# Mutating a minibinder against a DsbD N-terminal domain

The surface this minibinder covered was made largely of loops, bordered by short stretches of helix and strand, with exposed backbone lying among polar and hydrophobic side chains. It belongs to a thiol:disulfide interchange protein DsbD N-terminal domain-containing protein from Acidobacteriota, and the sequence may represent a single domain. All structures were modeled, and the binding effects estimated from them have not been tested by experiment.

Target sequence: MMKTFLAAGVLAATAAGADWSAPVEVRHDDQRCVTYRARAAGGYLSVEAVHDEGWHTYAFDNRVRALEKLAGRQSTGIDRPTELKVSGVELDGPWHQSAPKDASKPELLWFTWVFSGRAVFMAKLKGSAAGPVRISIRGQACTESTCKEINATLEVPAPDAGSGAPPAEWSGLIPVR

Starting binder: MSLADKAAKFVEENIDNEEKMKELVKEIKKLPAEEFIEIAQKLQEKGYYLMGGKTIFRYDEIFQ

The predicted pose of the binder on its target:
Amino acid sequence: MMKTFLAAGVLAATAAGADWSAPVEVRHDDQRCVTYRARAAGGYLSVEAVHDEGWHTYAFDNRVRALEKLAGRQSTGIDRPTELKVSGVELDGPWHQSAPKDASKPELLWFTWVFSGRAVFMAKLKGSAAGPVRISIRGQACTESTCKEINATLEVPAPDAGSGAPPAEWSGLIPVR
Amino acid sequence: MSLADKAAKFVEENIDNEEKMKELVKEIKKLPAEEFIEIAQKLQEKGYYLMGGKTIFRYDEIFQ
């Protein structure tokens, strides 16, 4: 007990800004749809979205992408994009997202881009956190037969004082339009 | 009444019944593309939108 307490205290201090948040599961009835967690480290805010089999969410810029493809034609529907709102710290520039997969059905005038499996979203931080960092997540998770509205909040562990090279995954992300 | 008019009336009468909306979407997705588009666009004229290709919602739930 006492040895574990002292070690936990030291480890907590050394890892505070590097830790992932507690995961938040979006569920439809008893079925898990997508699980989010976030962390603030090295001057970046990162969000991970892990989709259960058959579930997907939509690109941040799904509406912009769809309107471009429609070119003034009327759609048969535009899927609700992922939206992240951050409090407690300012962002420096736009979110960057994993490259979404084109799941459009052009013959139906339906243009849409999805995340499935593991997706990552990152933004650069502007300065230090002014207080607790929190991310509000809105959007929609769907299968082939049903959809669930996303309304989740992540409590992000305090950013560490370090700055450094971008996280390894940063270069593979694309800016949200 | 056209098929699009019938679908729109059904939606107006049943919009709060999620299972009926899911079943309607399943059925209209079996139609030829031209009929599917006509129904979807008729629904939009009345303020109803497909989401995820699986359910029908009022427009303000998507874009304010």
């Amino acid at each position: 007990m006492m040895k574990t307490f002292l070690a936990a205290g030291v480890l907590a201090a050394t890892a505070a800004g590097a830790d992932w948040s507690a995961p938040v599961e979006v569920r439809h009835d008893d079925q898990r749809c997508v699980t989010y967690r976030a962390r603030a480290a090295g001057g970046y805010l990162s969000v991970e979205a892990v989709h259960d089999e058959g579930w997907h969410t939509y690109a941040f810029d799904n509406r912009v992408r769809a309107l471009e493809k429609l070119a003034g034609r009327q759609s048969t529907g535009i899927d609700r994009p992922t939206e992240l709102k951050v409090s407690g710290v300012e962002l420096d520039g736009p979110w960057h997202q994993s490259a979404p997969k084109d799941a459009s059905k052009p013959e139906l005038l339906w243009f849409t881009w999805v995340f499935s499996g593991r997706a990552v979203f990152m933004a650069k931080l502007k300065g230090s956190a002014a207080g607790p960092v929190r991310i509000s997540i809105r959007g929609q998770a769907c299968t082939e037969s049903t959809c669930k509205e996303i309304n989740a909040t992540l409590e992000v562990p305090a950013p560490d004082a370090g700055s450094g090279a971008p996280p390894a995954e940063w270069s593979g992300l694309i800016p949200v339009r | 009444m056209s098929l699009a008019d019938k679908a729109a009336k059904f939606v107006e009468e049943n919009i709060d019944n999620e299972e009926k909306m899911k079943e309607l979407v399943k059925e209209i997705k079996k139609l030829p593309a031209e009929e599917f588009i006509e129904i979807a666009q008729k629904l939009q004229e009345k303020g109803y939108y497909l989401m995820g290709g699986k359910t029908i919602f009022r427009y303000d739930e998507i874009f304010q």

At the start, the binder's third helix lay against target Q74 to T76, L108 and L109. Its first strand and the following loop reached target D79, R80, Q140, E144 and S145, while its tail touched target R63 and I78. All mutations were in the 64-residue binder, and any higher residue number belongs to the target. Each variant was made from and compared with the current lead, initially the starting design.

## E18Q/I37T/K54L

Binder E18, in the second helix, had no steady target contact. I37, in the third, packed against target T76, L108 and L109, while the loop residue K54 touched E144 and S145, forming a salt bridge and a backbone hydrogen bond with E144. Together the mutations were predicted to weaken binding greatly. No reliable pose emerged. Lost hydrophobic packing or lost polar contacts could have contributed, but the effects could not be separated.

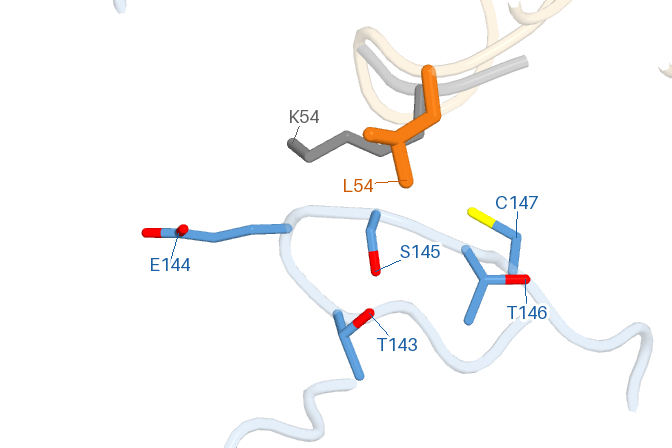
K54L near target T143 to C147, with the old side chain in gray, the new one in orange and target residues in blue. Each close-up shows one of several predicted models, with close polar atoms joined by dashes; some don't hold up in repeat predictions, and the text doesn't count them.

## Q44D

Binder Q44, in the third helix, hydrogen-bonded to target Q74 and the backbone of S75. The calculation disfavored aspartate here. D44 only grazed S75 and G77, and the binder shifted, gaining some contacts but losing the packing of its F36 on T76. Aspartate is shorter and its side chain cannot donate a hydrogen bond, which probably made it a poor substitute.

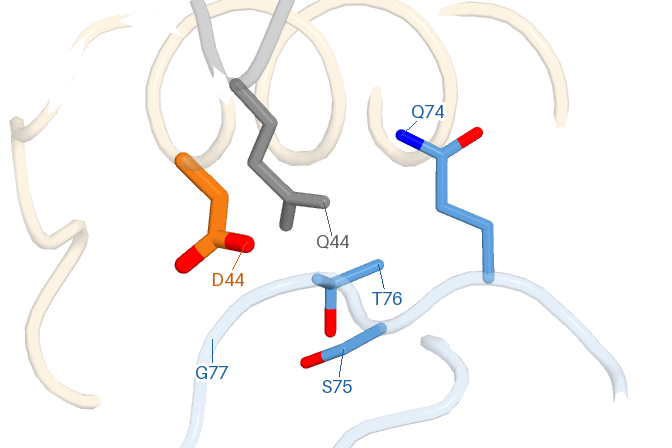
Q44D beside target Q74, S75, T76 and G77.

## E61D

Binder E61 sat in the tail with no steady target contact. Shortening it to aspartate left predicted binding about the same, and the mutation was not kept. D61 also stayed clear of the target. Binder K54 traded its E144 salt bridge for contacts with T143 and C147, suggesting that the bridge was replaceable.

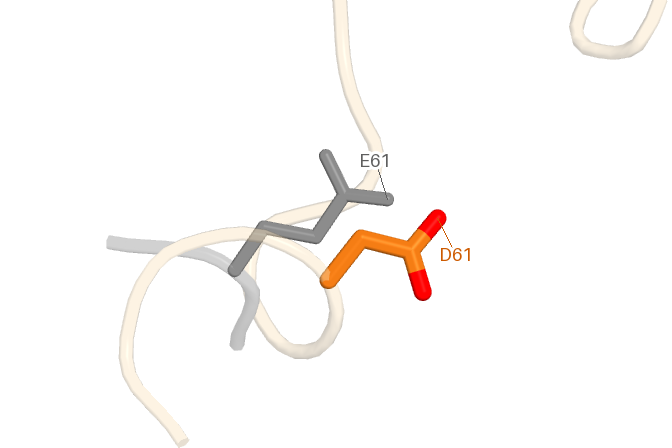
E61D, with no target residue close enough to be drawn.

## Q41M

In the third helix, binder Q41 packed against target Q74 and hydrogen-bonded to its backbone. Methionine was strongly disfavored by the calculation. The variant could not be placed on the target with confidence. Methionine has similar reach but lacks the amide, so the missing hydrogen bond was a likely cause.

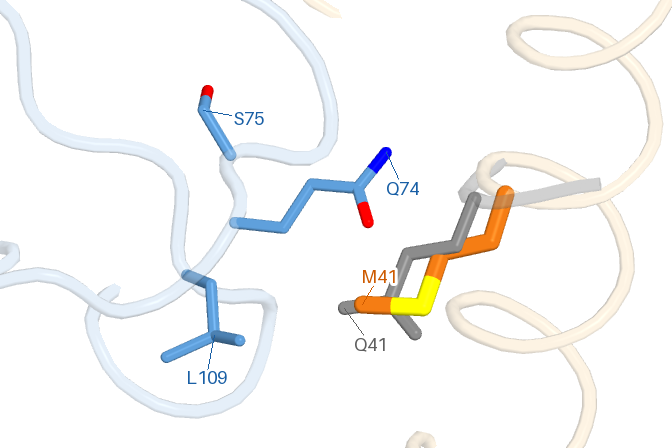
Q41M near target Q74, S75 and L109.

## Q41N

Asparagine next replaced the same glutamine, the binder's link to the target Q74 backbone. This was predicted to weaken binding severely. Again there was no dependable pose. Asparagine keeps the amide but is one carbon shorter, so the two substitutions together suggested a need for both hydrogen bonding and reach.

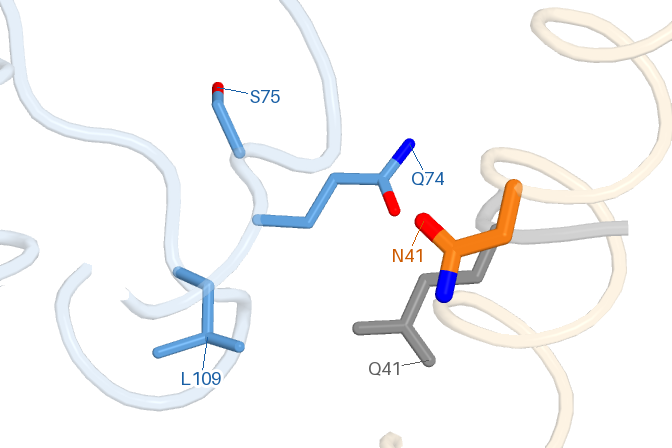
Q41N near target Q74, S75 and L109.

## Q44M/L50I/G53D

Binder Q44 bonded to target Q74 and S75, whereas L50, in the first strand, only brushed T76 and G77, and the loop residue G53 brushed W110. The calculation heavily disfavored the combination. Without a trustworthy pose, the cause remained open: methionine removed an amide, isoleucine added branching near the backbone, and aspartate put a charge where a flexible glycine had been.

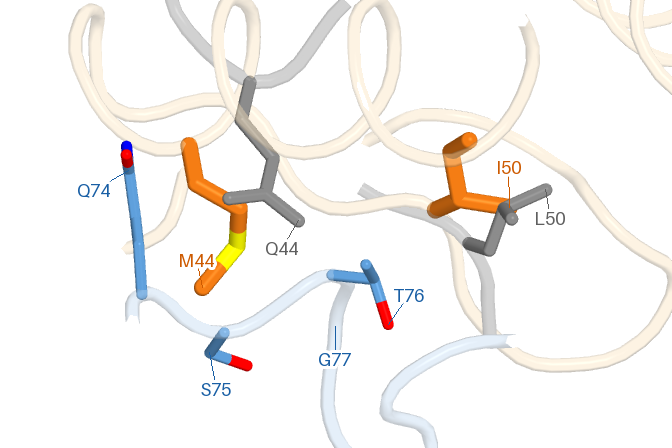
Q44M and L50I near target Q74 to G77.

## I37M

Binder I37 rested on the patch formed by target T76, L108 and L109. Methionine in its place was predicted to make binding much weaker. No convincing pose was found. Both residues are hydrophobic, so the patch probably called for isoleucine's compact, branched shape as well as its greasiness.

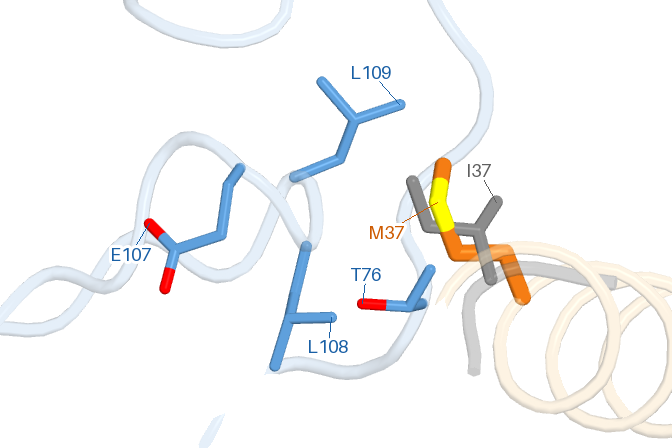
I37M beside target T76, E107, L108 and L109.

## F63L

Near the binder's C terminus, F63 packed against target R63 and I78. The calculation was essentially indifferent to leucine, and the current lead kept its phenylalanine. L63 packed on R80 instead, while binder K54 lost its polar contacts with E144. The tail seemed able to settle in more than one way.

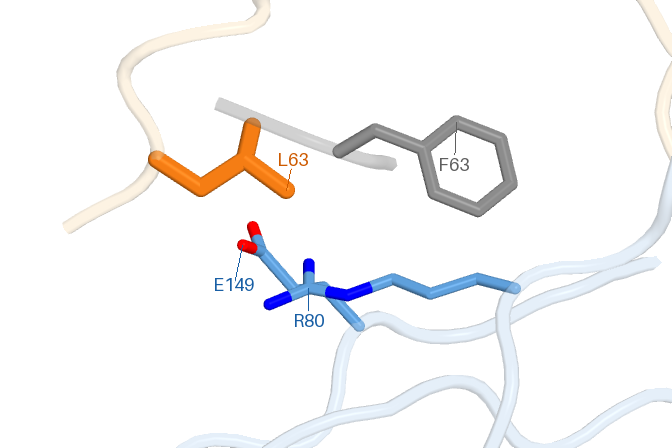
F63L near target R80 and E149, with the old binder laid onto the new pose.

## M51T

Binder M51, in the first strand, packed against target R80 and Q140. Threonine was predicted to strengthen binding, and this variant became the current lead. T51 hydrogen-bonded to Q140 and the backbone of I78. Its neighbor L50 gained a backbone-to-backbone bond with I78 and packed on W110. A small hydroxyl-bearing residue, well suited to a strand, probably let the two backbones meet while satisfying nearby polar groups.

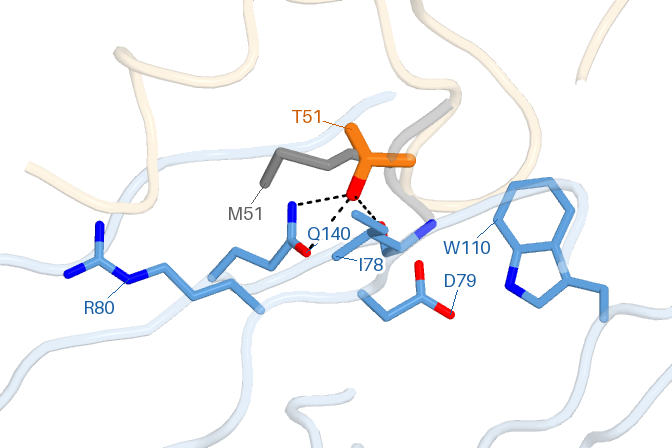
M51T among target I78, D79, R80, W110 and Q140.

## A40N/Q41N/I62D

In the third helix, binder A40 packed on target T76 and Q41 bonded to the Q74 backbone; in the tail, I62 lightly touched R80. Predicted binding fell sharply with these mutations. The model gave no reliable pose. Q41N had been strongly disfavored alone and might have sufficed, so little could be learned about the other two.

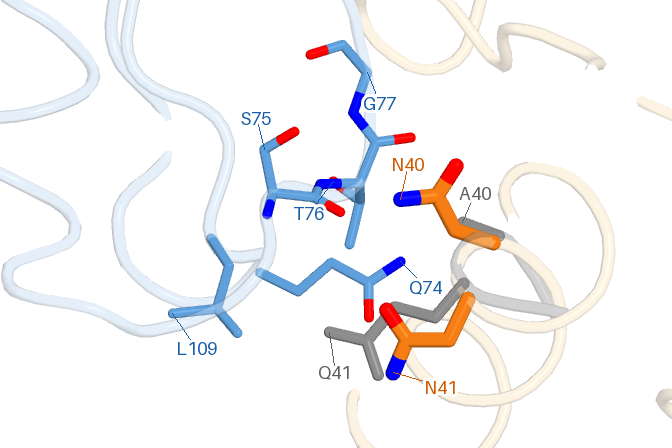
Q41N and A40N near target Q74 to G77 and L109, with the variant laid onto the earlier design's pose.

## N17D/K54P/E61K

Binder N17 and E61, both in loops, had no steady target contacts. In the current lead, K54 lay along target T143 to T146 and bonded to the T143 backbone. The calculation favored this set, and all three mutations were carried forward.

P54 packed on W110, while D17 and K61 made no steady contact. Binder G53 gained backbone hydrogen bonds to D79 and K105, and binder K22 packed on T146. Proline may have stiffened the loop helpfully, but the charge changes could also have mattered, and no mutation could be credited individually.

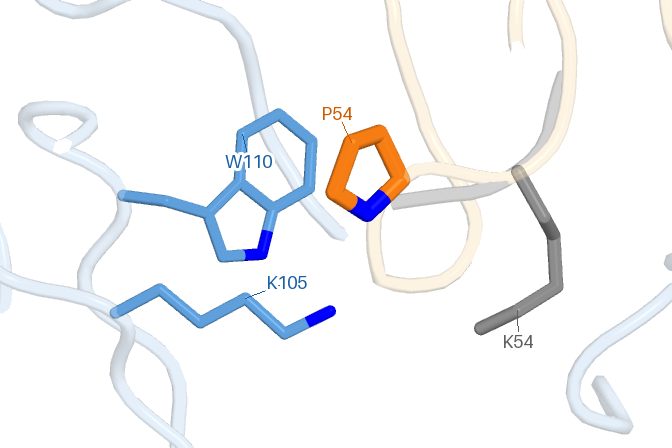
K54P near target K105 and W110, with the old binder laid onto the new pose.

## Q44W

Binder Q44 now hydrogen-bonded to the target S75 side chain and the backbone of S75 and T76. Tryptophan was predicted to weaken binding. W44 packed along S75 to I78 without those bonds, and binder K22 lost hold of T146. As with aspartate, the likely problem was losing an amide that suited this polar loop, and broader packing did not compensate.

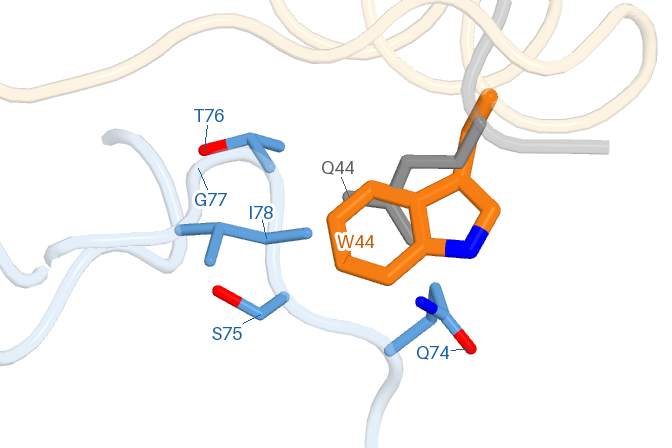
Q44W along target Q74 to I78.

## Q41R/Q44E/T51V

Binder Q41 bonded to target Q74, Q44 to S75 and T76, and T51 to I78 and Q140. Changing all three was strongly disfavored by the calculation. R41 kept the Q74 backbone bond, and E44 bonded to S75 and the G77 backbone. V51, lacking a hydroxyl, packed on T76, G77 and W110. The pose shifted and binder F36 left T76. Losing threonine's bonds may have mattered, though this variant could not isolate that.

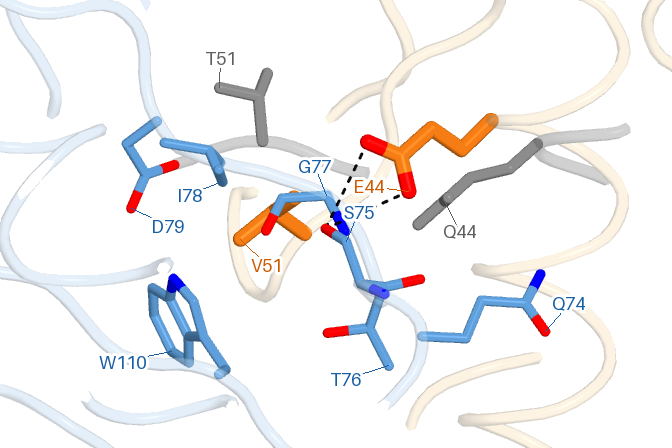
T51V and Q44E near target Q74 to D79 and W110.

## T51Y

Here binder T51, with its bonds to target Q140 and the I78 backbone, was changed alone. Tyrosine brought a large predicted loss of binding. Y51 packed on Q140 but made neither bond, and binder K22 lost contact with T146. The ring probably carried its hydroxyl too far out to stand in for threonine's.

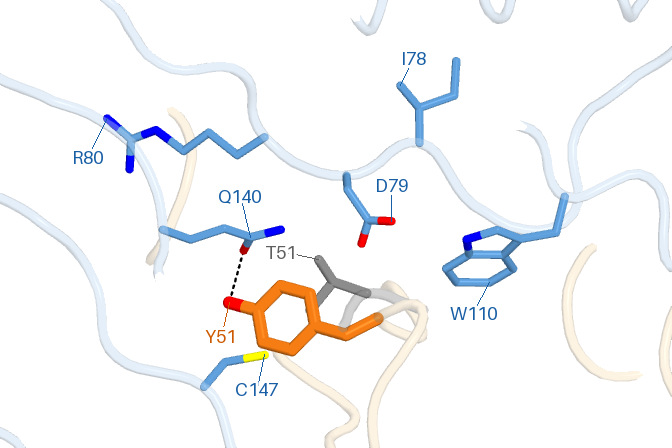
T51Y among target I78 to R80, W110, Q140 and C147.

## T51Q

Glutamine offered another polar replacement for binder T51 between target I78 and Q140. The calculation disfavored it by a wide margin. Q51 only skimmed these and neighboring residues, and binder K22 again came away from T146. Polarity alone seemed insufficient without a short side chain to position the bonding group.

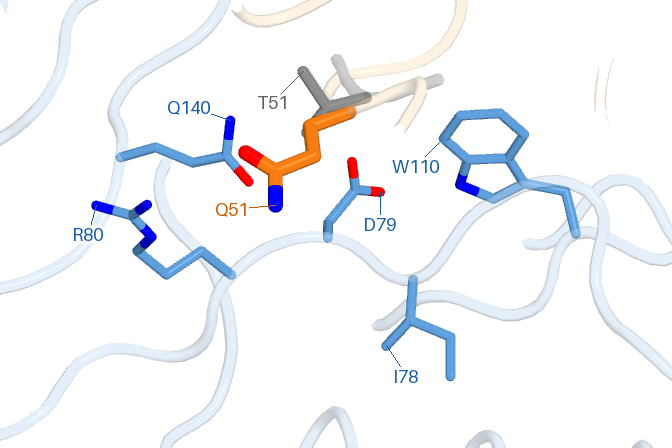
Q51 replacing T51 among target I78 to R80, W110 and Q140.

## F57K

Binder F57, in the second strand, had no steady contact with the target. Lysine was favored by the calculation, and the variant became the current lead. K57 made no steady contact either. Binder P54 moved from W110 onto S145, T146 and C147, while G53 lost its bonds to D79 and K105. An indirect effect on the loop was possible, but the contacts did not explain the gain.

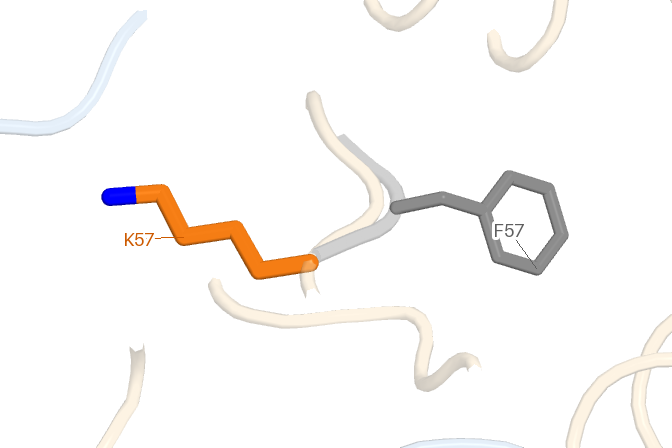
F57K, with the old binder laid onto the new pose and no target residue close enough to be drawn.

## V25I/L50E/T51I

Binder V25, in the second helix, had no steady target contact. L50 paired with the target I78 backbone and packed on W110, and T51 bonded to I78 and Q140. The three mutations were predicted to weaken binding substantially. I25 stayed off the target, E50 merely grazed T76 and G77, and I51 packed on Q140 without hydrogen bonding. Binder Y49 and F63 also lost their packing on I78. The strand had probably loosened, through either or both of its mutations.

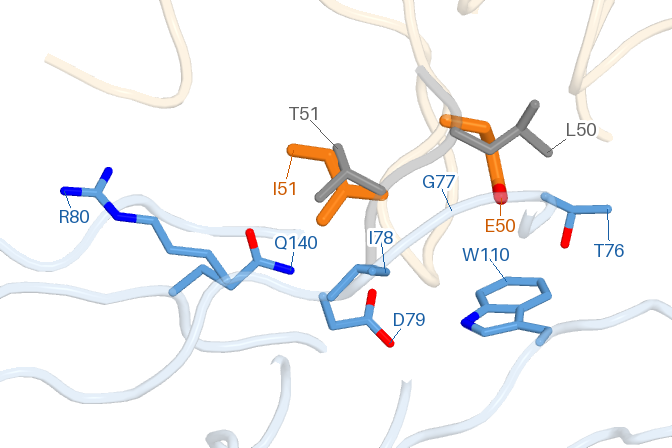
T51I and L50E near target T76 to R80, W110 and Q140.

## L50M

This time binder L50, bonded to the target I78 backbone and resting on W110, was replaced alone. Predicted binding was about unchanged, so leucine stayed. M50 preserved both interactions, presumably because the backbone bond needs no particular side chain and methionine can also cover a tryptophan ring.

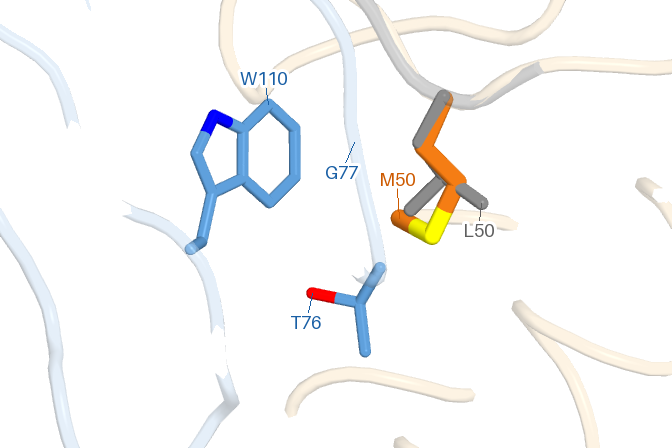
L50M near target T76, G77 and W110.

## The final design

The best design overall was the F57K variant, carrying N17D/M51T/K54P/F57K/E61K relative to the start. It was predicted to bind much more strongly than the starting binder, with a confidently modeled interface.

Final binder: MSLADKAAKFVEENIDDEEKMKELVKEIKKLPAEEFIEIAQKLQEKGYYLTGGPTIKRYDKIFQ

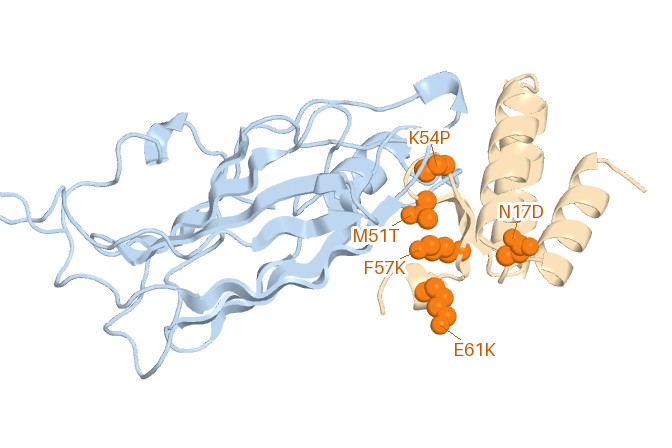
The final complex, with the target in pale blue, the binder in pale orange and side chains that differ from the start as orange spheres.

## What this target wants from a binder

The predictions favored a helix that combined snug packing with well-placed amides. Binder F36, I37 and A40 covered target T76, with F36 and I37 extending onto the L108 to W110 patch. Isoleucine was preferred to methionine at 37. Glutamine suited 41 and 44, where it could reach and hydrogen-bond to target Q74 and S75.

In the strand, the predictions favored threonine at binder position 51, bonding to target Q140 and the I78 backbone. Beside it, leucine or methionine at 50 could cover W110 while pairing backbones with I78. Around this core, binder P54 lay on target E144 to C147, K22 held T146, and Y49, Y59 and F63 packed on I78. Lysine was favored at 57 for unclear reasons, while proline at 54 was supported only in combination. The tail tolerated conservative changes at 61 and 63.

The calculations argued against shortening the glutamines at 41 and 44, swapping them for hydrophobic residues, or putting a long or bulky side chain at 51. At these positions, extra packing was not predicted to make up for a lost hydrogen bond.